A binder for this site on GTP cyclohydrolase from Burkholderiaceae faced two kinds of chemistry side by side. The target presented a helix bearing both nonpolar side chains and an aspartate, next to loops carrying an arginine and several small residues. Covering such a surface means displacing water from hydrocarbon without leaving charged groups short of partners.

The target sequence was: MLHIVISSYTPRSAELDARMPEHLAFLETYHRAGCFLLSGSKSTCDGGIVIAQTRTREELVEIMERDPLRRLGLLDYEIMGFAPNRRALALTEELFLSKGKMAQVLEHA

The starting design, an 84-residue minibinder, was: SVEEKIAEARKLMKEIIERQKAIVKGAKTASTARELADMLNRRFAVDLQPYSSDPEVAKLIDKYQAKLKASFQEIVADHEAAEQ

Folding the sequences together gives this model.
Amino acid sequence: MLHIVISSYTPRSAELDARMPEHLAFLETYHRAGCFLLSGSKSTCDGGIVIAQTRTREELVEIMERDPLRRLGLLDYEIMGFAPNRRALALTEELFLSKGKMAQVLEHA
Amino acid sequence: SVEEKIAEARKLMKEIIERQKAIVKGAKTASTARELADMLNRRFAVDLQPYSSDPEVAKLIDKYQAKLKASFQEIVADHEAAEQ
């Protein structure tokens, strides 16, 4: 099960601008942990989108509540779960390669 | 008046630009500086959208956004040079 997170920032403020580096560090932490597969800015530039994989929606909520912007009341978010029934081949290969040599060995066996 | 709206928009844009340049300059890595610069430049236009209904103000916004983008490119280049 994957989850899509759609977030919205409060209206532009000096505090939002100043805290954006901490927000980016938060995203990087959970990308490195494998919880966030993809993230980026909405085309409206008033928030972001995350594609996440966690065992439960509740685990994802616990992660999102650690976002510095969320903790300061500068970001709200919504979560929708979805089943990833179809994927681009390139995305699947990228995920498989990032899991390393063991996956390649199993394919040869 | 239009003149008053132009003056207000110019003042607001200058304050935002100084703040955003400081944030990008303070980034710890060139990669972070590049991401912040791209994000903040895009948000500049969105944040000024309420003022863009006046054609003269819209031209001013475009001019300042271009100046901001050029400033970000210099700051990012400084980070890249410092890392090498």

Nothing was tested at the bench, and all structures and outcomes here were computed.

In the starting model, the binder's first helix placed R19 against target A14 and in a salt bridge with target D17, while I23 lay on target D17, A18 and P21. From the binder's second helix, E35, L36 and M39 together covered target M20, P21 and L24. Farther along, binder R42 and R43 met target C45, and binder D47 rested against target R12. Each variant changed the binder and was compared with the baseline, the best design up to that point.

The variant combining I16L in the first helix with S31G in the second ranked lower. Neither original residue had a steady target contact, and the variant could not be placed with confidence, so the contacts offered no explanation.

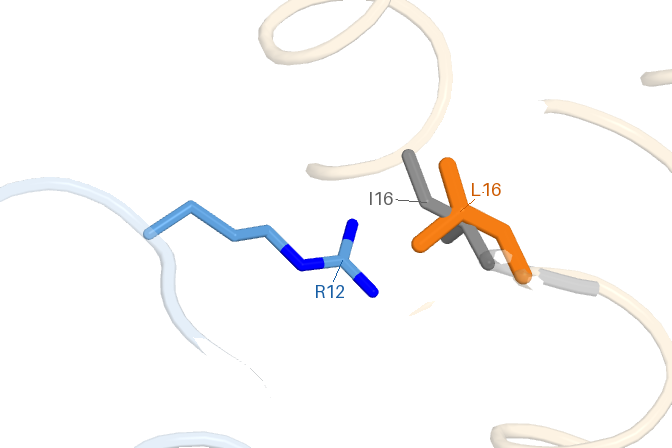
Binder change I16L is shown near target R12, with the old side chain gray, the new one orange and the target's residues blue, as in all close-ups. Throughout, dashed lines are the polar contacts of just the one model drawn; the text counts only contacts that most of the models share.

Q20Y, in the first helix, was predicted to be damaging. The glutamine had only grazed target D17, and with tyrosine no reliable pose emerged. The ring may have been too bulky for this spot.

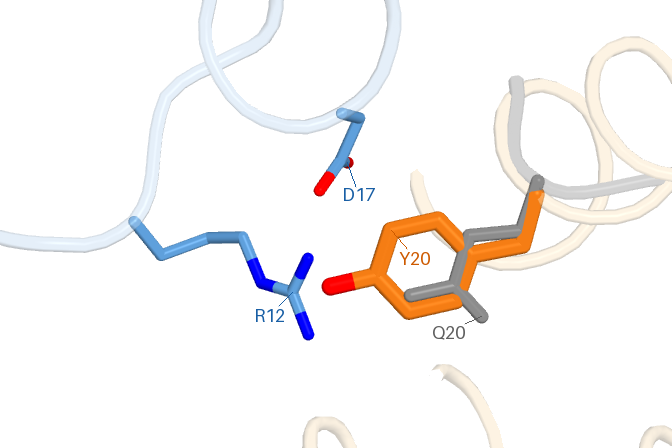
Q20Y is overlaid on the earlier design's pose, with target R12 and D17.

With R43F, the predicted effect was negative. The arginine had donated a hydrogen bond to the backbone of target C45, which a phenyl ring cannot do. That loss may be why the binder's placement became uncertain.

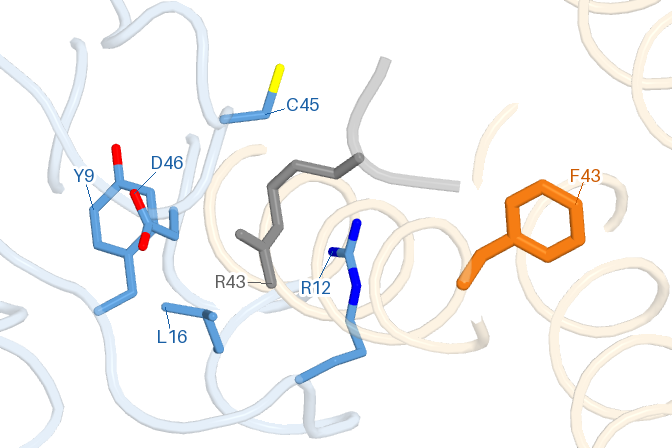
R43F is overlaid on the earlier pose, with target residues including Y9, R12 and C45.

R43G also ranked lower. Glycine removed the side chain that had reached target C45, and it tends to destabilize helices as well. Either could have contributed to the poorly defined pose.

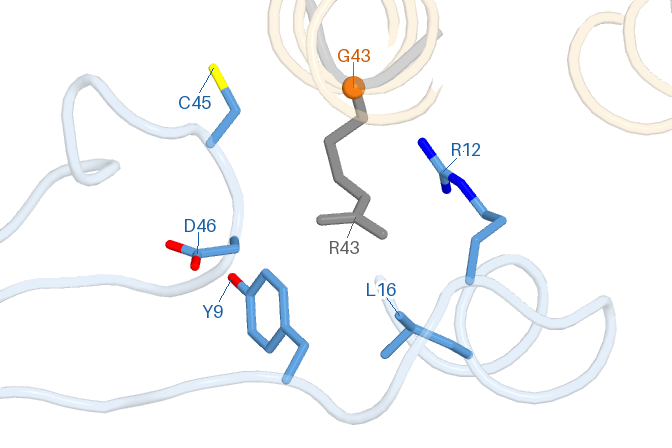
R43G is overlaid on the earlier pose, with target residues including R12, L16 and C45.

Pairing V46A with D47N in the second helix made the modelled interface deteriorate. The valine had brushed target T44 and C45, and the aspartate had lain against target R12. Removing a negative charge beside that arginine was a plausible cost, but the new pose was unreliable and the changes were not separated.

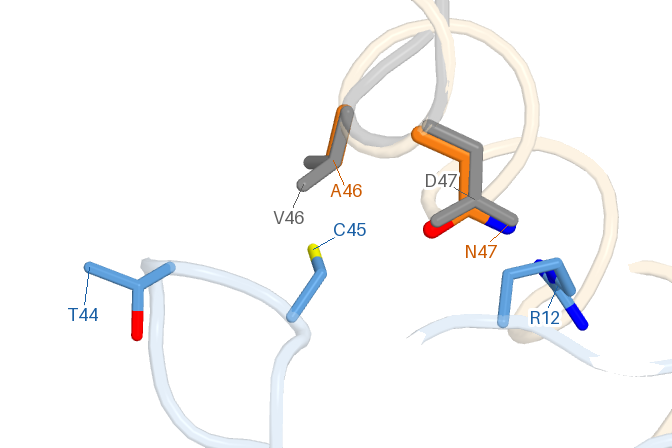
V46A and D47N are overlaid on the earlier pose, with target R12, T44 and C45.

D47E had a negative predicted effect. Glutamate kept the charge of the aspartate that had touched target R12, yet the binder found no convincing position. This suggested that side-chain length mattered as well as charge.

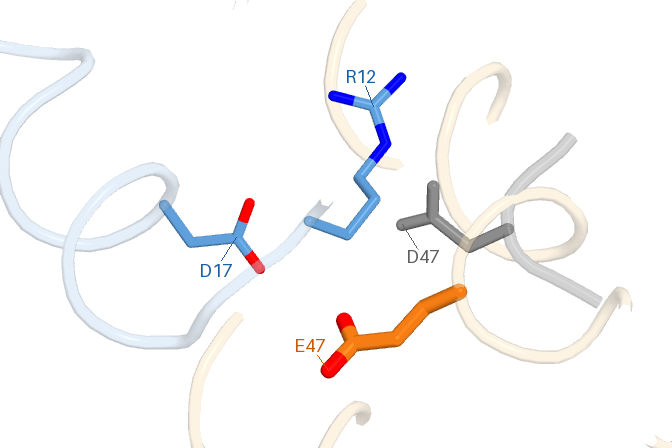
D47E is shown with target R12 and D17.

Together, Q20E and R42I ranked lower. The pair put an acid where glutamine had skimmed the acidic target D17 and removed the arginine resting on target C45. Repulsion or lost packing could have been responsible, though there was no dependable pose to examine.

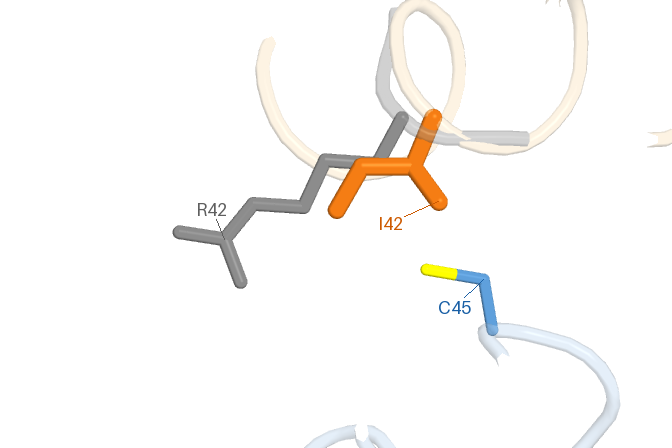
R42I is overlaid on the earlier pose, with target C45.

L40Y, in the second helix, ranked far higher. Leucine had scarcely reached target D17, whereas tyrosine lay against it and hydrogen-bonded to its backbone. A broad ring tipped with a hydroxyl apparently suited this spot, offering packing and a polar partner at once. Although binder R42 lost its contact with target C45, this variant replaced the starting design as the baseline.

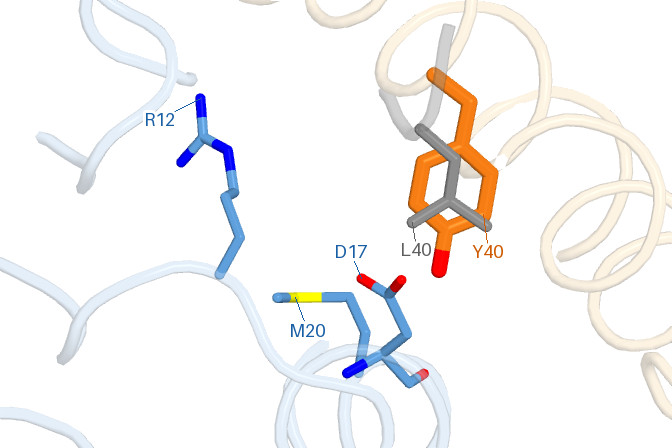
L40Y is shown with target R12, D17 and M20.

The modelled interface deteriorated with D38M and R43H. Binder position 38, in the second helix, had no steady target contact before or after. In the new baseline, binder R43 touched target C45 and the like-charged R12 and formed a salt bridge with target D17. Histidine kept only the C45 contact, while binder D47 gained one with target R12. The lost salt bridge was a likely cost, although D38M could have contributed.

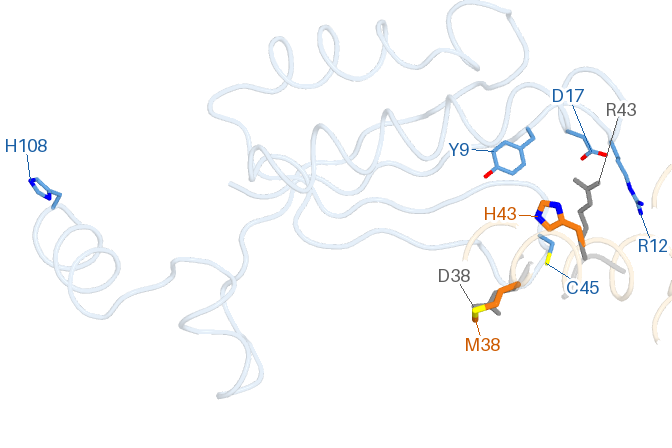
R43H and D38M are shown with target residues including R12, D17 and C45.

R43F, now made alongside Y40, was predicted to be severely damaging. The arginine's contacts with target R12, D17 and C45 gave way to an unresolved pose. An uncharged ring presumably could not make up for the salt bridge.

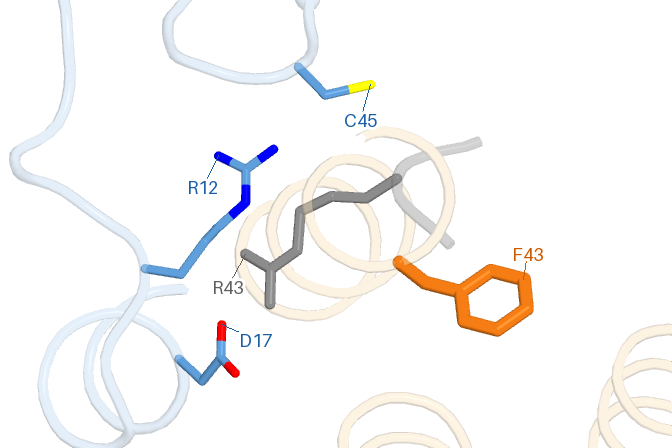
R43F is overlaid on the earlier pose, with target R12, D17 and C45.

I16Y with T32M was predicted to be advantageous. In the second helix, threonine had only just reached target L24, while the longer, flexible methionine spread across target P21, L24 and A25. Binder position 16 still had no steady contact. Binder R19 left target A14, and Y40 lost its hydrogen bond to the target backbone. Fuller coverage of the nonpolar patch seemed the likeliest benefit, but neither change was tested alone. Both were carried forward.

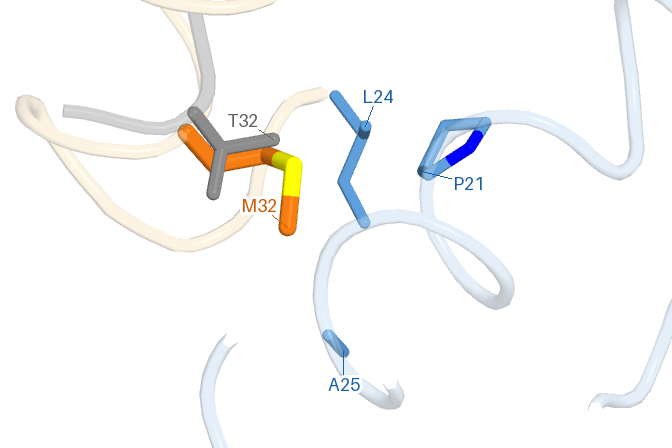
T32M is shown with target P21, L24 and A25.

R10K and G26N, both in the first helix, were predicted to be tolerated, ranking about level with the baseline. Neither position engaged the target steadily in either form, and the pair was not kept.

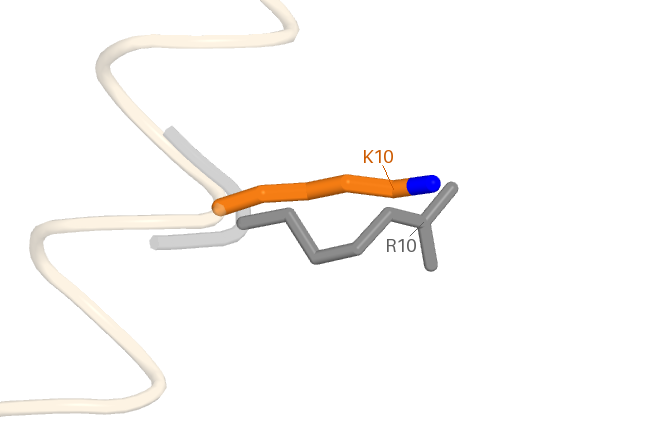
R10K is shown, with no target residue close enough to be drawn.

For I23T with V46Q, the predicted effect was negative. Threonine kept the isoleucine's contacts with target D17 and P21 and added a hydrogen bond to the D17 backbone. Glutamine traded the valine's glancing loop contacts for a hydrogen bond to the backbone of target S43. Binder R19 also settled against target A14 and D17, and Y40 hydrogen-bonded to that aspartate, but binder M39 came away from target M20. The new bonds may not have repaid the lost nonpolar packing and the cost of stripping water from polar groups.

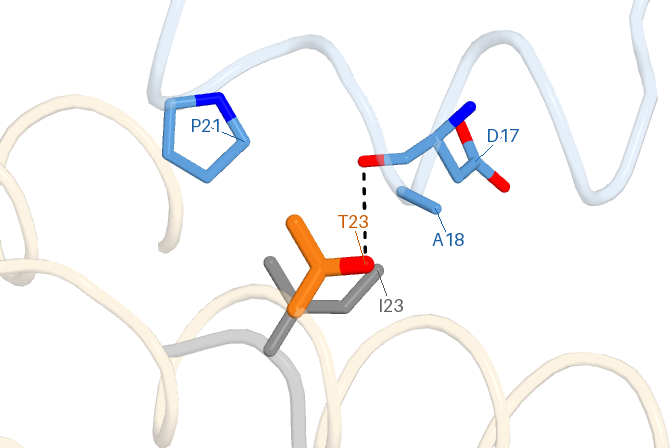
I23T is shown with target D17, A18 and P21.

V46S ranked lower. Valine had lightly touched target R12, S43, T44 and C45, whereas serine sat against C45. Binder Y16 gained contact with target R12, and binder R19 with target A14 and D17. These gains did not explain the result, though every variant that replaced this valine had ranked lower.

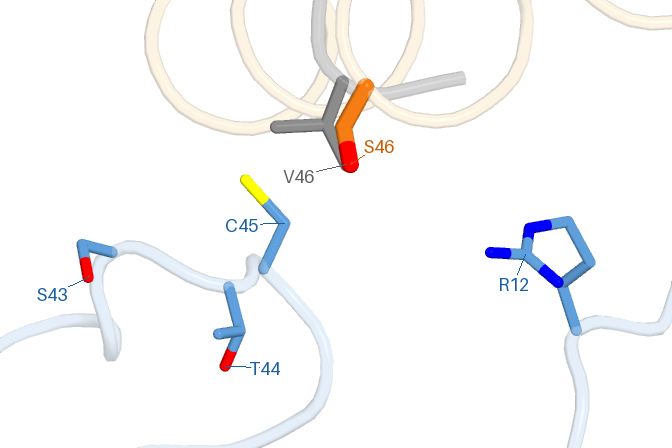
V46S is shown with target R12, S43, T44 and C45.

Q20T improved the modelled interface. The glutamine's faint contact with target D17 disappeared, and threonine made no steady contact of its own. However, binder R19 now lay against target A14 and D17, and binder I23 reached target A18. The benefit was probably indirect, with a shorter side chain letting its neighbours fit more closely. Q20T joined the baseline.

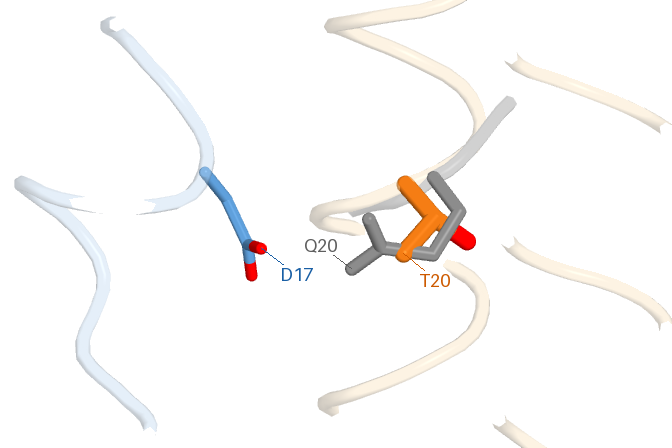
Q20T is shown with target D17.

The combination of R43W and D47W was predicted to be damaging. Binder W43 touched target Y9, L16, M20 and C45, and W47 leaned on target R12, but the salt bridges from binder R43 to target D17 and from binder D47 to target R12 were gone. Binder Y16 and V46 gained contacts, and the hydrogen bond that Y40 made to target D17 in this baseline shifted to that residue's backbone. The added packing seemed a poor exchange for paired charges.

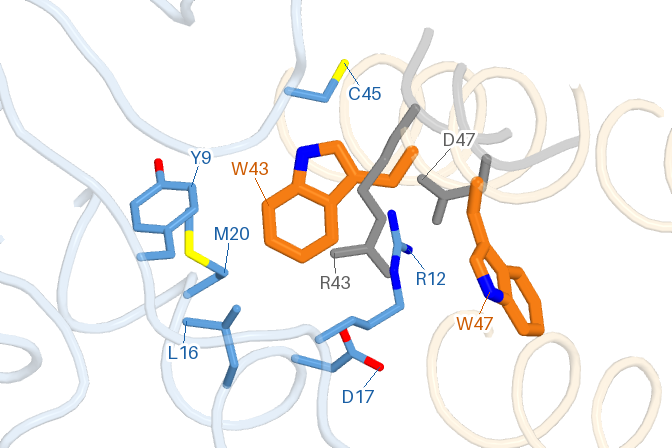
R43W and D47W are shown with target Y9, R12, L16, D17, M20 and C45.

L36M had a negative predicted effect. Leucine had covered target M20, P21 and L24, while methionine missed M20, and binder I23 lost target A18. The branched leucine probably matched the shape of this patch better than an unbranched chain of similar size.

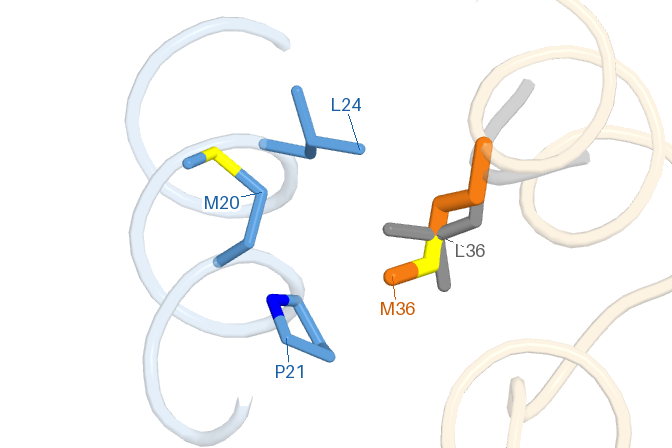
L36M is shown with target M20, P21 and L24.

The reversion Y40L ranked far lower. Leucine still touched target D17 but could not form the tyrosine's hydrogen bond. Binder R19 also stopped packing against that aspartate, although binder V46 gained contact with target C45. This supported the idea that tyrosine helped organize the contacts around target D17.

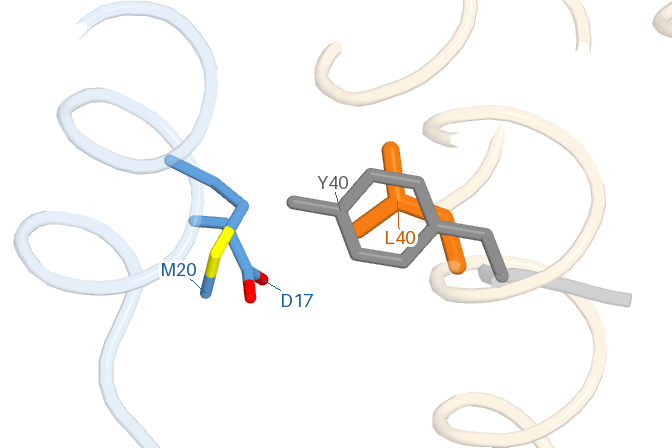
Y40L is shown with target D17 and M20.

The best design overall carried I16Y, Q20T, T32M and L40Y. It ranked far higher than the start, and its interface was predicted with confidence.

Its sequence was: SVEEKIAEARKLMKEYIERTKAIVKGAKTASMARELADMYNRRFAVDLQPYSSDPEVAKLIDKYQAKLKASFQEIVADHEAAEQ

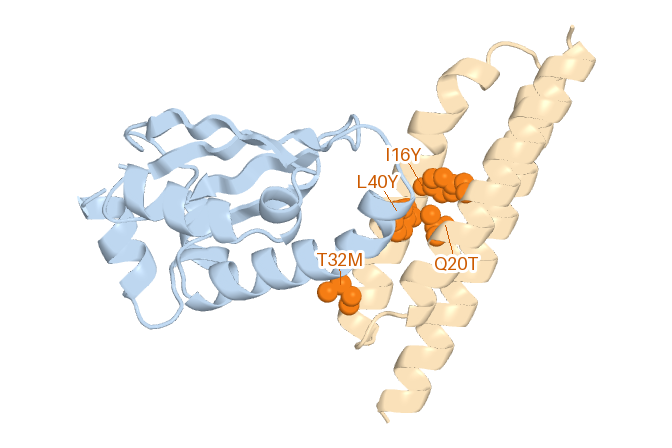
The whole final complex is shown with the target pale blue, the binder pale orange and the side chains that differ from the start as orange spheres.

On the polar side of this site, the predictions favored surrounding target D17 with a hydrogen-bonding tyrosine at binder position 40 and salt-bridging arginines at 19 and 43, while an aspartate at 47 paired with target R12. Over target A18, M20, P21, L24 and A25, they favored a nonpolar face made of binder I23, M32, L36 and M39, with E35 alongside. Of these binder residues, R19, E35 and M39 were never varied, and M32 arrived together with Y16. At binder position 20, a small threonine was preferred to glutamine. The predictions argued against replacing binder Y40 or R43, lengthening or neutralizing D47, exchanging L36 for methionine, or putting a bulky ring at position 20 or a polar side chain at 46.